Designing an antibody Fv against a Clostridium septicum Mga helix-turn-helix protein

A surface rich in asparagines and charged side chains, with only scattered hydrophobic groups, poses a chemical problem: water already satisfies it well, so a binder must replace the hydrogen bonds it displaces. Our target, the M protein trans-acting positive regulator (MGA) HTH domain-containing protein of Clostridium septicum, presents such a site across its strands, loops and helices. All structures and outcomes here are computer predictions, and none has been measured.

The target sequence is: MFKENLLESSEKIEIEILKTLYINNGNFSKYNFCNELHISFPTLKLYIKNINMMFSNHCNGQASIHIIKETILLKYKTDISLDNFISIYRKFIKI

The starting design is: VH: EVQLVESGGGLVKPGGSLKLSCTASGFTFSTYAMSWVRQTPEKRLEWVAFILNDGINAYYPDTVKGRFTISRDNAENTLYLQMSSLKSEDTAIYYCARERQGDADYWGLGTTLTVSS VL: DIQMTQSPSSLSASLGGRVTITCKASQDVREHLAWYQHKPGKGPRLLIHYASSLAPGIPSRFSGSGSGRDYSFSISNLEPEDVATYYCLQVYDDISFGAGTKLELK

Structure prediction before any mutation:
Amino acid sequence: MFKENLLESSEKIEIEILKTLYINNGNFSKYNFCNELHISFPTLKLYIKNINMMFSNHCNGQASIHIIKETILLKYKTDISLDNFISIYRKFIKI
Amino acid sequence: EVQLVESGGGLVKPGGSLKLSCTASGFTFSTYAMSWVRQTPEKRLEWVAFILNDGINAYYPDTVKGRFTISRDNAENTLYLQMSSLKSEDTAIYYCARERQGDADYWGLGTTLTVSS
Amino acid sequence: DIQMTQSPSSLSASLGGRVTITCKASQDVREHLAWYQHKPGKGPRLLIHYASSLAPGIPSRFSGSGSGRDYSFSISNLEPEDVATYYCLQVYDDISFGAGTKLELK
């Protein structure tokens, strides 16, 4: 029960990170992420690691998130809509 | 169509100051990071400033840090570069660039700064 | 500072031919490398980003490859419009450009 609730909360935060990066054309402040999500930078790094692992394991590395200085970068290989991009990610975190 | 139009270049003496502007159109300016890049007379390209869409997080190479300030006005779709303590090595064509996924994907035509006695 | 060594400094090639330009970084840039085309009187044009991904609207005769410190850029089926100077750019740390490669047609 608690584990399922934590996974749902983690999924929501991961989706929010992806949406925010996509809407901002791939560049976002790590400070703004921590403030807006009410999390520490070490916690943000863990979310990013999980997202990258899911894309690497299930999407042939089609997208990745990078931390470069104070900037969080989203890179993805194929131009797709936000809804399709998020749908791809949601499909794999349910496995 | 994406357009970036730089202005404000000119002739300045060493130690002088100048402010460049870049007007953006054809895209939602407030969702993009922006940068300034210069081309020297030797045809080398050098990054000079980067700013996130929030207008707060800005970065500079050591060659201009403390002398140049990048800023933006998202309501006016305008990017700025305030330059002070200008040196002869600052002579260049200055380009405004839009940043997407960490890459400058559209550039203006540039504006020329000449620093000469 | 990451230094980019771009080779060669100039090239001359025939229409319909193929050319390859290389960039070597002073340290691993983890594929955060882009290739730009620059023509006189215009701003630079992004061709390749993330080492091998074509930018939108760029023909597939342009290609990029590499990893770590070693990167390559190729143009196949050369056309007159490809006469330009080409630059590599690392965006991993403290953005830096290669010195450029001037391409001319024979």
């Amino acid at each position: 029960m608690f584990k399922e609730n934590l996974l749902e909360s983690s999924e929501k935060i991961e989706i929010e990170i992806l949406k925010t990066l996509y809407i901002n054309n791939g560049n976002f402040s790590k400070y703004n992420f921590c403030n807006e999500l009410h999390i520490s930078f070490p916690t943000l790094k863990l979310y990013i690691k999980n997202i990258n692992m899911m894309f690497s394991n299930h999407c042939n590395g089609q997208a990745s998130i990078h931390i470069i200085k104070e900037t969080i970068l989203l890179k993805y290989k194929t131009d797709i809509s936000l809804d399709n991009f998020i749908s791809i990610y949601r499909k794999f975190i349910k496995i | 169509e994406v357009q970036l139009v730089e202005s404000g270049g000119g002739l300045v003496k060493p130690g002088g100051s100048l402010k460049l502007s870049c007007t953006a159109s054809g895209f939602t300016f407030s969702t993009y990071a922006m940068s300034w890049v210069r081309q020297t007379p030797e045809k080398r390209l050098e990054w000079v400033a980067f700013i996130l869409n929030d207008g707060i997080n800005a970065y500079y190479p050591d060659t201009v840090k403390g002398r140049f300030t990048i800023s933006r006005d998202n309501a006016e779709n305008t990017l700025y570069l305030q330059m002070s303590s200008l040196k002869s090595e600052d002579t260049a064509i200055y380009y405004c660039a839009r940043e997407r996924q960490g890459d400058a994907d559209y550039w203006g035509l540039g504006t020329t700064l000449t620093v000469s006695s | 500072d990451i230094q980019m060594t771009q080779s060669p400094s100039s090239l001359s090639a025939s229409l319909g031919g193929r050319v390859t330009i290389t960039c070597k970084a002073s340290q691993d840039v983890r594929e955060h490398l882009a290739w730009y085309q620059h023509k006189p009187g215009k701003g630079p044009r992004l061709l390749i980003h993330y080492a091998s991904s074509l930018a939108p609207g760029i023909p597939s005769r342009f290609s990029g490859s590499g990893s770590g410190r070693d990167y390559s850029f190729s143009i196949s089926n050369l056309e007159p419009e490809d006469v330009a100077t080409y630059y590599c750019l690392q965006v991993y740390d403290d953005i830096s450009f290669g010195a450029g490669t001037k391409l001319e047609l024979k």

Binder residues carry the label VH or VL, and unlabelled residues belong to the target. Numbering runs sequentially along each chain, without an antibody numbering scheme. Each variant is made from, and compared with, the best design so far.

1. VH R100H replaces a CDR-H3 arginine that packs against Asn25, hydrogen-bonds to Tyr76 and forms a salt bridge with Asp79. The substitution is expected to hurt badly, and the starting design stays. The model cannot place this variant on the target with confidence. Histidine is shorter and mostly uncharged, so it probably cannot stand in for arginine at Asp79.

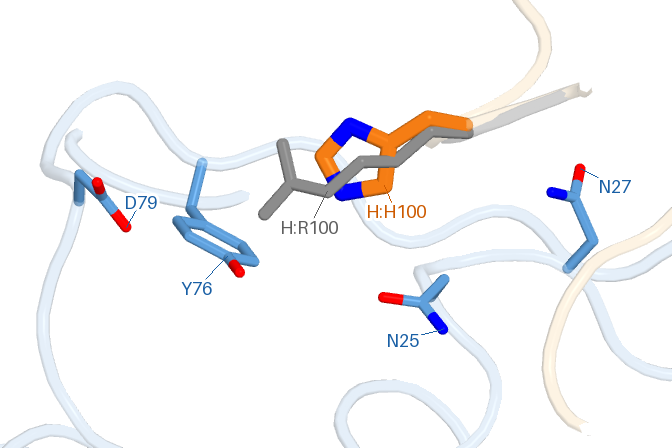
VH R100H near Asn25, Asn27, Tyr76 and Asp79, with the old side chain in gray, the new one in orange and target residues in blue. Each close-up shows one of several predicted models, with close polar atoms joined by dashes; the text follows the consensus of the predictions, so the two can differ.

2. VL H32F and VL V91A come together. In CDR-L1, VL His32 hydrogen-bonds to His66 and packs against His66, Ile68 and Lys75, while VL Val91 in CDR-L3 only grazes Ile68. The pair is predicted to be helpful and is carried forward. Phenylalanine gives up the hydrogen bond but adds Leu73 to its packing, alanine still grazes Ile68, and VH Leu52 gains contact with Asn27. Better hydrophobic coverage is plausible, but neither substitution can be credited alone.

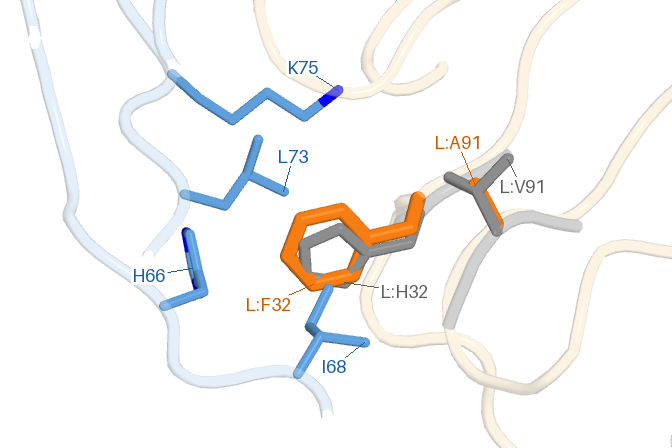
VL H32F and VL V91A beside His66, Ile68, Leu73 and Lys75.

3. This variant combines VH E99N, VL F32H and VL S52D. VH Glu99 in CDR-H3 lightly touches Asn25 and Asn27, VL Phe32 has the packing just described, and VL Ser52 in CDR-L2 has no lasting contact. Together they are expected to help, so all three are kept. VL Asp52 forms a salt bridge with Lys77, and the restored histidine regains its bond to His66 while losing Ile68 and Leu73. VH Asn99 touches the target as lightly as glutamate did, and VH Leu52 leaves Asn27. The salt bridge is a tempting explanation, but this variant does not isolate it.

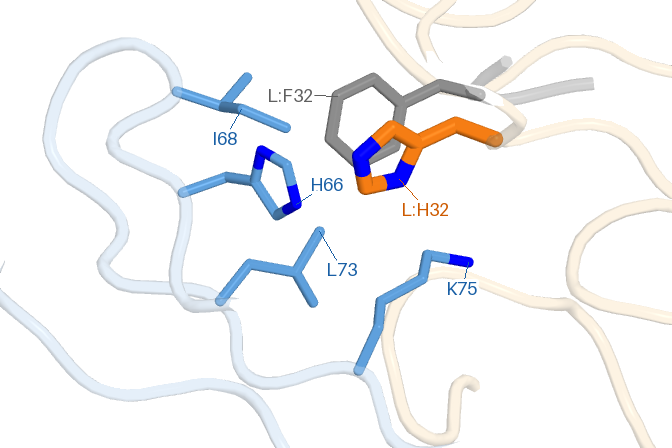
VL F32H with His66, Ile68, Leu73 and Lys75.

4. Next come VH A33F, VH Y59H and VL D52Q. VH Ala33 in CDR-H1 rests on Asn27, VH Tyr59 in CDR-H2 lies against Lys69 and Glu70, and VL Asp52 pairs with Lys77. The combination is predicted to be very harmful and is dropped. Phenylalanine reaches Phe28 and Thr71 as well as Asn27, and VH Asn99 gains a backbone hydrogen bond to Asn27. However, histidine keeps only Glu70, and glutamine loses Lys77. Crowding by the new ring or the loss of tyrosine could be responsible.

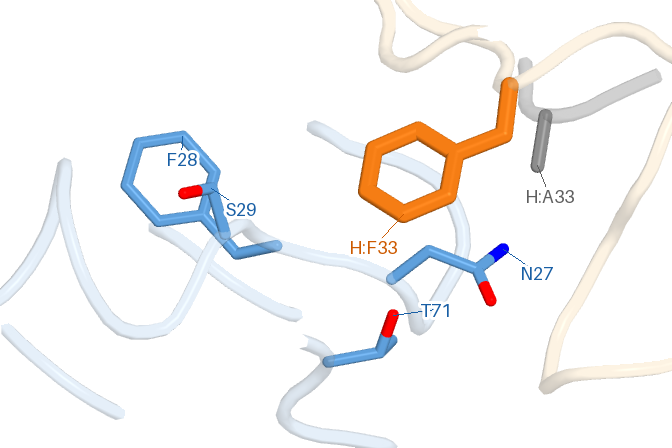
VH A33F among Asn27, Phe28, Ser29 and Thr71.

5. VL D52S alone removes the aspartate that pairs with Lys77. It is predicted to be harmless, though no improvement, so aspartate stays. Serine makes no lasting contact. The salt bridge evidently adds little, perhaps because water competes well for both charges. The gain in variant 3 therefore more likely comes from its other substitutions.

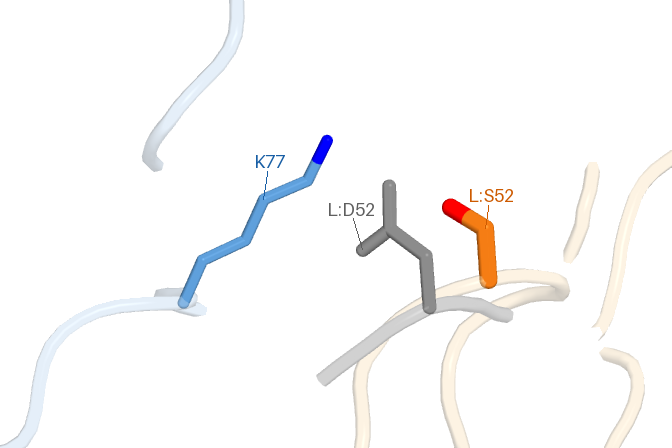
VL D52S opposite Lys77.

6. VH N57T changes a CDR-H2 asparagine that now only brushes Ser29 and Glu70. This is expected to help, and the variant becomes the best design so far. Threonine touches the same residues just as lightly, but VH Tyr59 gains hydrogen bonds to the backbone and side chain of Thr71, and VH Asn99 gains one to Asn27. The benefit seems indirect: a compact, branched residue may settle the loop and align nearby polar groups.

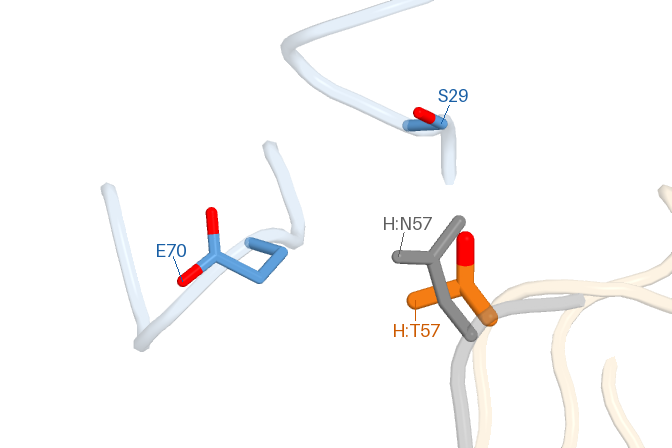
VH N57T near Ser29 and Glu70.

7. VL Y50F removes the hydroxyl from a CDR-L2 tyrosine that hydrogen-bonds to Ser64 and packs against Lys75 and Lys77. Predicted binding is about the same, and tyrosine is retained. Phenylalanine loses Ser64 but keeps both lysines, suggesting that the ring against their hydrocarbon stems matters more than the hydroxyl.

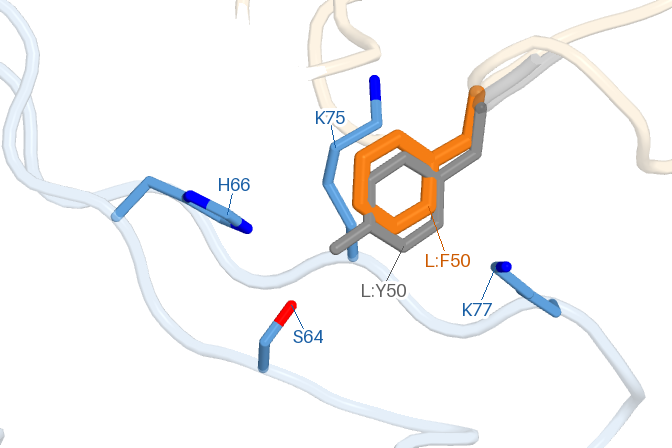
VL Y50F with Ser64, His66, Lys75 and Lys77.

8. VH Y32E, VH D54T and VL D94I are tried together. VH Tyr32 in CDR-H1 packs against and hydrogen-bonds to Asn25, VH Asp54 in CDR-H2 skims Ser29 and Asn32, and VL Asp94 in CDR-L3 forms a salt bridge with Lys69. The set is expected to hurt severely and is discarded. No reliable complex emerges to inspect. Losing the ring at Asn25 or the charge at Lys69 could each contribute.

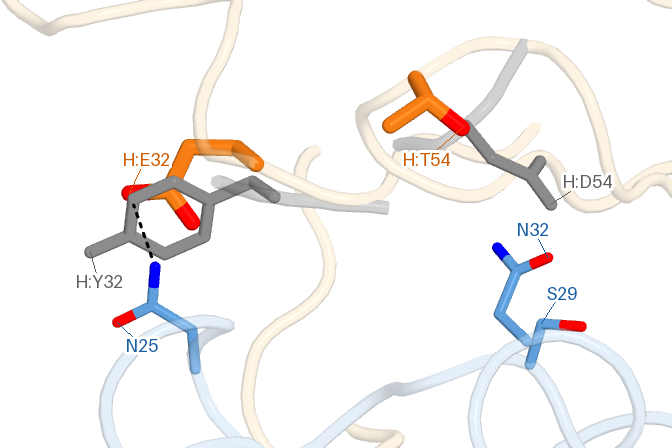
VH Y32E and VH D54T near Asn25, Ser29 and Asn32.

9. This variant carries VH Y32L, VH Y59F and VH G102S. VH Tyr32 holds Asn25, while VH Tyr59 packs against Lys69 and hydrogen-bonds to Thr71 and the Glu70–Thr71 backbone. VH Gly102 in CDR-H3 lies lightly against Asn27, Leu73 and Lys75. A large loss of binding is predicted, so none is kept. Leucine and phenylalanine still pack, but neither makes its tyrosine's hydrogen bonds. Serine bonds to Asn27 and touches Leu73. Among other shifts, VH Ala33 and VH Asn99 lose Asn27, and VH Arg100 trades its bond to Tyr76 for one to Asn25. The new contacts apparently cannot make up for the disrupted polar network.

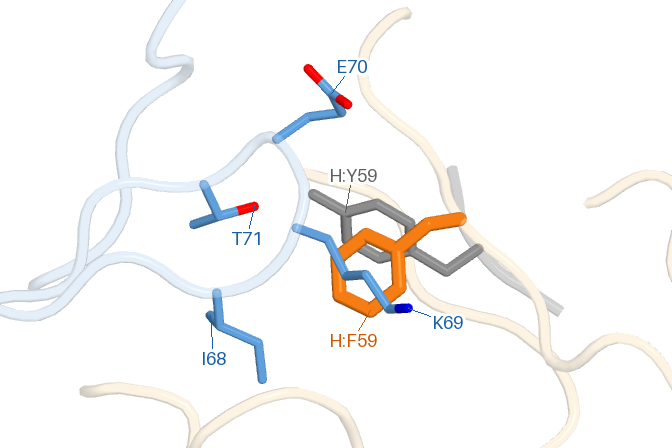
VH Y59F beside Ile68, Lys69, Glu70 and Thr71.

10. VL H32I replaces the histidine that bonds to His66 and packs against His66 and Lys75. The change is predicted to be harmless but brings no gain, so histidine remains. Isoleucine packs against His66 and Leu73, and VL Tyr50 picks up Tyr76. This position appears to accept hydrophobic packing in exchange for a hydrogen bond.

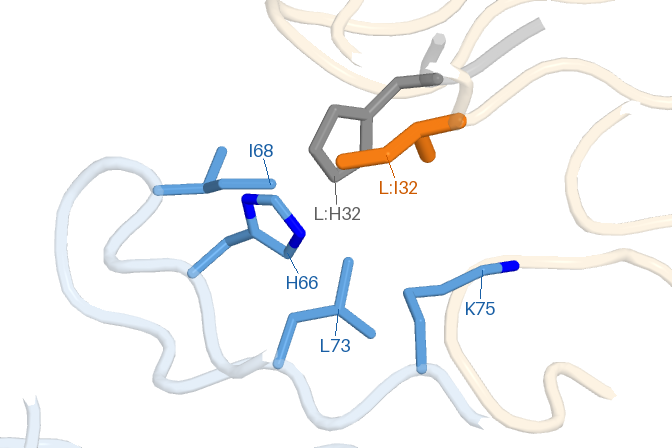
VL H32I with His66, Ile68, Leu73 and Lys75.

11. VH Y32L is now paired with VH D103S, altering the tyrosine on Asn25 and the CDR-H3 aspartate that forms a salt bridge with Lys75. The pair is predicted to be strongly harmful and is set aside. The model finds no convincing binding arrangement. Suspicion falls again on the loss of VH Tyr32, although the lost charge could matter as much.

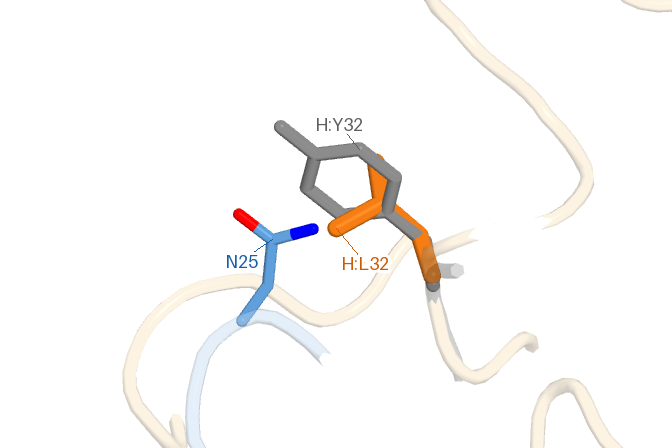
VH Y32L next to Asn25.

12. VH D54N neutralizes the aspartate that skims Ser29 and Asn32. It is expected neither to help nor to hurt, and is not adopted. Asparagine makes the same faint contacts, while the hydrogen bond to Asn27 passes from VH Asn99 to the backbone of VH Gly102. Charge seems unimportant here.

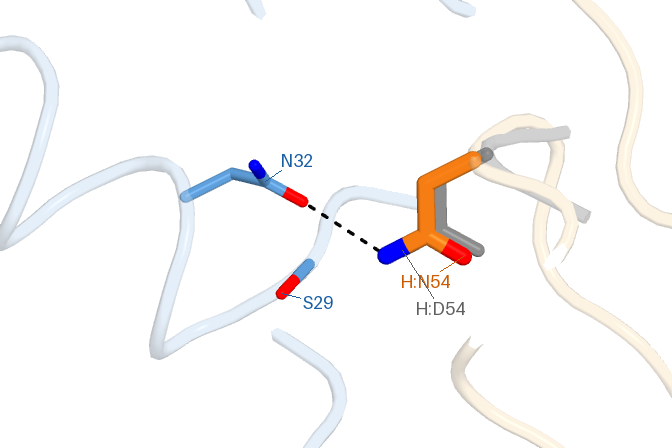
VH D54N near Ser29 and Asn32.

13. VH L52Y joins VH D54N. In CDR-H2, VH Leu52 packs against Asn27, Ser29 and Thr71, and VH Asp54 has its faint contacts with Ser29 and Asn32. This variant is expected to hurt, and the best design so far stands. The new tyrosine packs against Phe28, Ser29 and Thr71 and bonds to Thr71 and the Glu70 backbone, while VH Asn54 grazes only Asn32. Despite some gains in CDR-H3, VH Tyr59 loses Lys69 and its bonds to the target backbone. Since VH D54N alone is neutral, the likely cause is the larger ring competing with VH Tyr59.

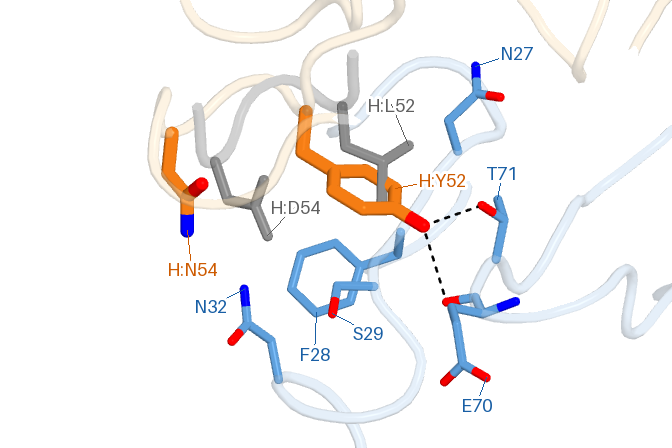
VH L52Y and VH D54N with Asn27, Phe28, Ser29, Asn32, Glu70 and Thr71.

14. Here the substitutions are VH Y32E, VH T57E and VL Y50H. The old residues respectively hold Asn25, brush Ser29 and Glu70, and bond to Ser64 while packing against Lys75 and Lys77. The result is predicted to be very harmful and is not kept. Its placement on the target is too uncertain to read. The missing VH Tyr32 may be responsible, and the new VH Glu57 might also repel Glu70.

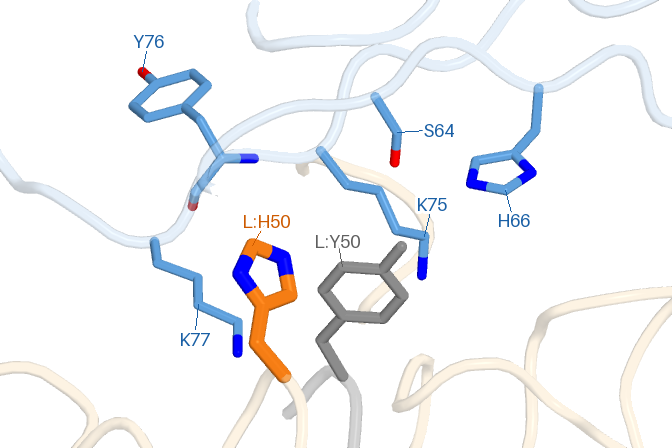
VL Y50H near Ser64, His66, Lys75, Tyr76 and Lys77.

15. VH G102L, VL Y50N and VL S53A are combined. VH Gly102 sits close to Asn27, Leu73 and Lys75, VL Tyr50 contacts Ser64 and both lysines, and VL Ser53 in CDR-L2 grazes Lys77. These are expected to hurt and are left behind. Leucine packs against Leu73, asparagine bonds to Lys75, and both asparagine and alanine touch Lys77. Meanwhile, hydrogen bonds vanish from VH Asn99 to Asn27, from VH Gln101 to Lys75 and from VL His32 to His66. Added bulk in CDR-H3 or the missing ring may unsettle the interface.

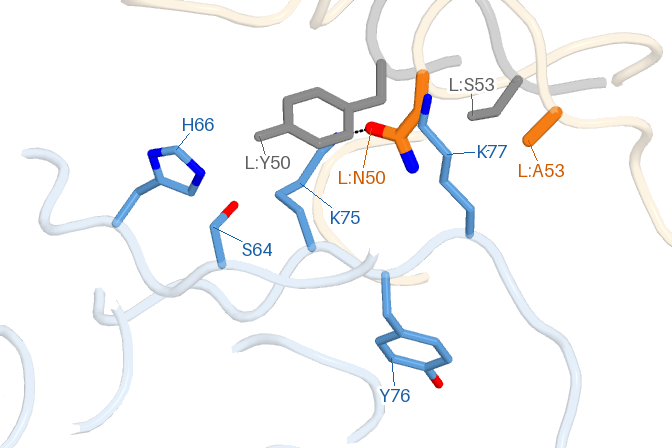
VL Y50N and VL S53A with Ser64, His66, Lys75, Tyr76 and Lys77.

The best design overall is variant 6, which carries VH N57T, VH E99N, VL S52D and VL V91A. It is predicted to bind far better than the starting design, with a confidently modelled interface.

Its sequence is: VH: EVQLVESGGGLVKPGGSLKLSCTASGFTFSTYAMSWVRQTPEKRLEWVAFILNDGITAYYPDTVKGRFTISRDNAENTLYLQMSSLKSEDTAIYYCARNRQGDADYWGLGTTLTVSS VL: DIQMTQSPSSLSASLGGRVTITCKASQDVREHLAWYQHKPGKGPRLLIHYADSLAPGIPSRFSGSGSGRDYSFSISNLEPEDVATYYCLQAYDDISFGAGTKLELK

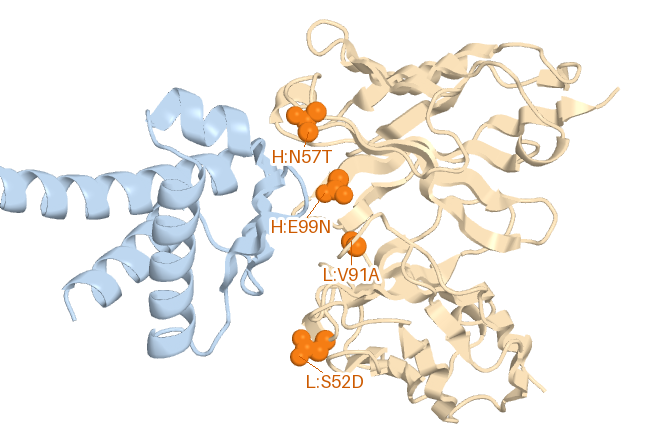
The final complex, with the target in pale blue, the binder in pale orange and side chains that differ from the start as orange spheres.

The predictions favor a polar network centered on CDR-H3. VH Arg100, long and positive, reaches Tyr76 and Asp79, and has the clearest evidence from a single substitution. VH Gln101 bonds to Asn25, Lys75 and Tyr76 through contacts involving backbone atoms, while VH Thr31 and VH Asn53 bond to Asn25 and Asn24, although these three are never varied. Tyrosines are favored at VH 32, against Asn25, and at VH 59, along Lys69 to Thr71. Acids are favored at VH 103 and VL 94, facing Lys75 and Lys69. Every replacement at those four positions fares badly, but always alongside other changes.

Around this core, the predictions favor threonine at VH 57, leucine at VH 52 and, less certainly, asparagine at VH 99 and an aromatic six-membered ring at VL 50. VL 32 accepts histidine or a hydrophobic residue, and the charges at VL 52 and VH 54 appear dispensable. The changes to avoid are histidine at VH 100, tyrosine at VH 52 and, more tentatively, added bulk at VH 33 or VH 102, where new contacts come with a poorer predicted outcome.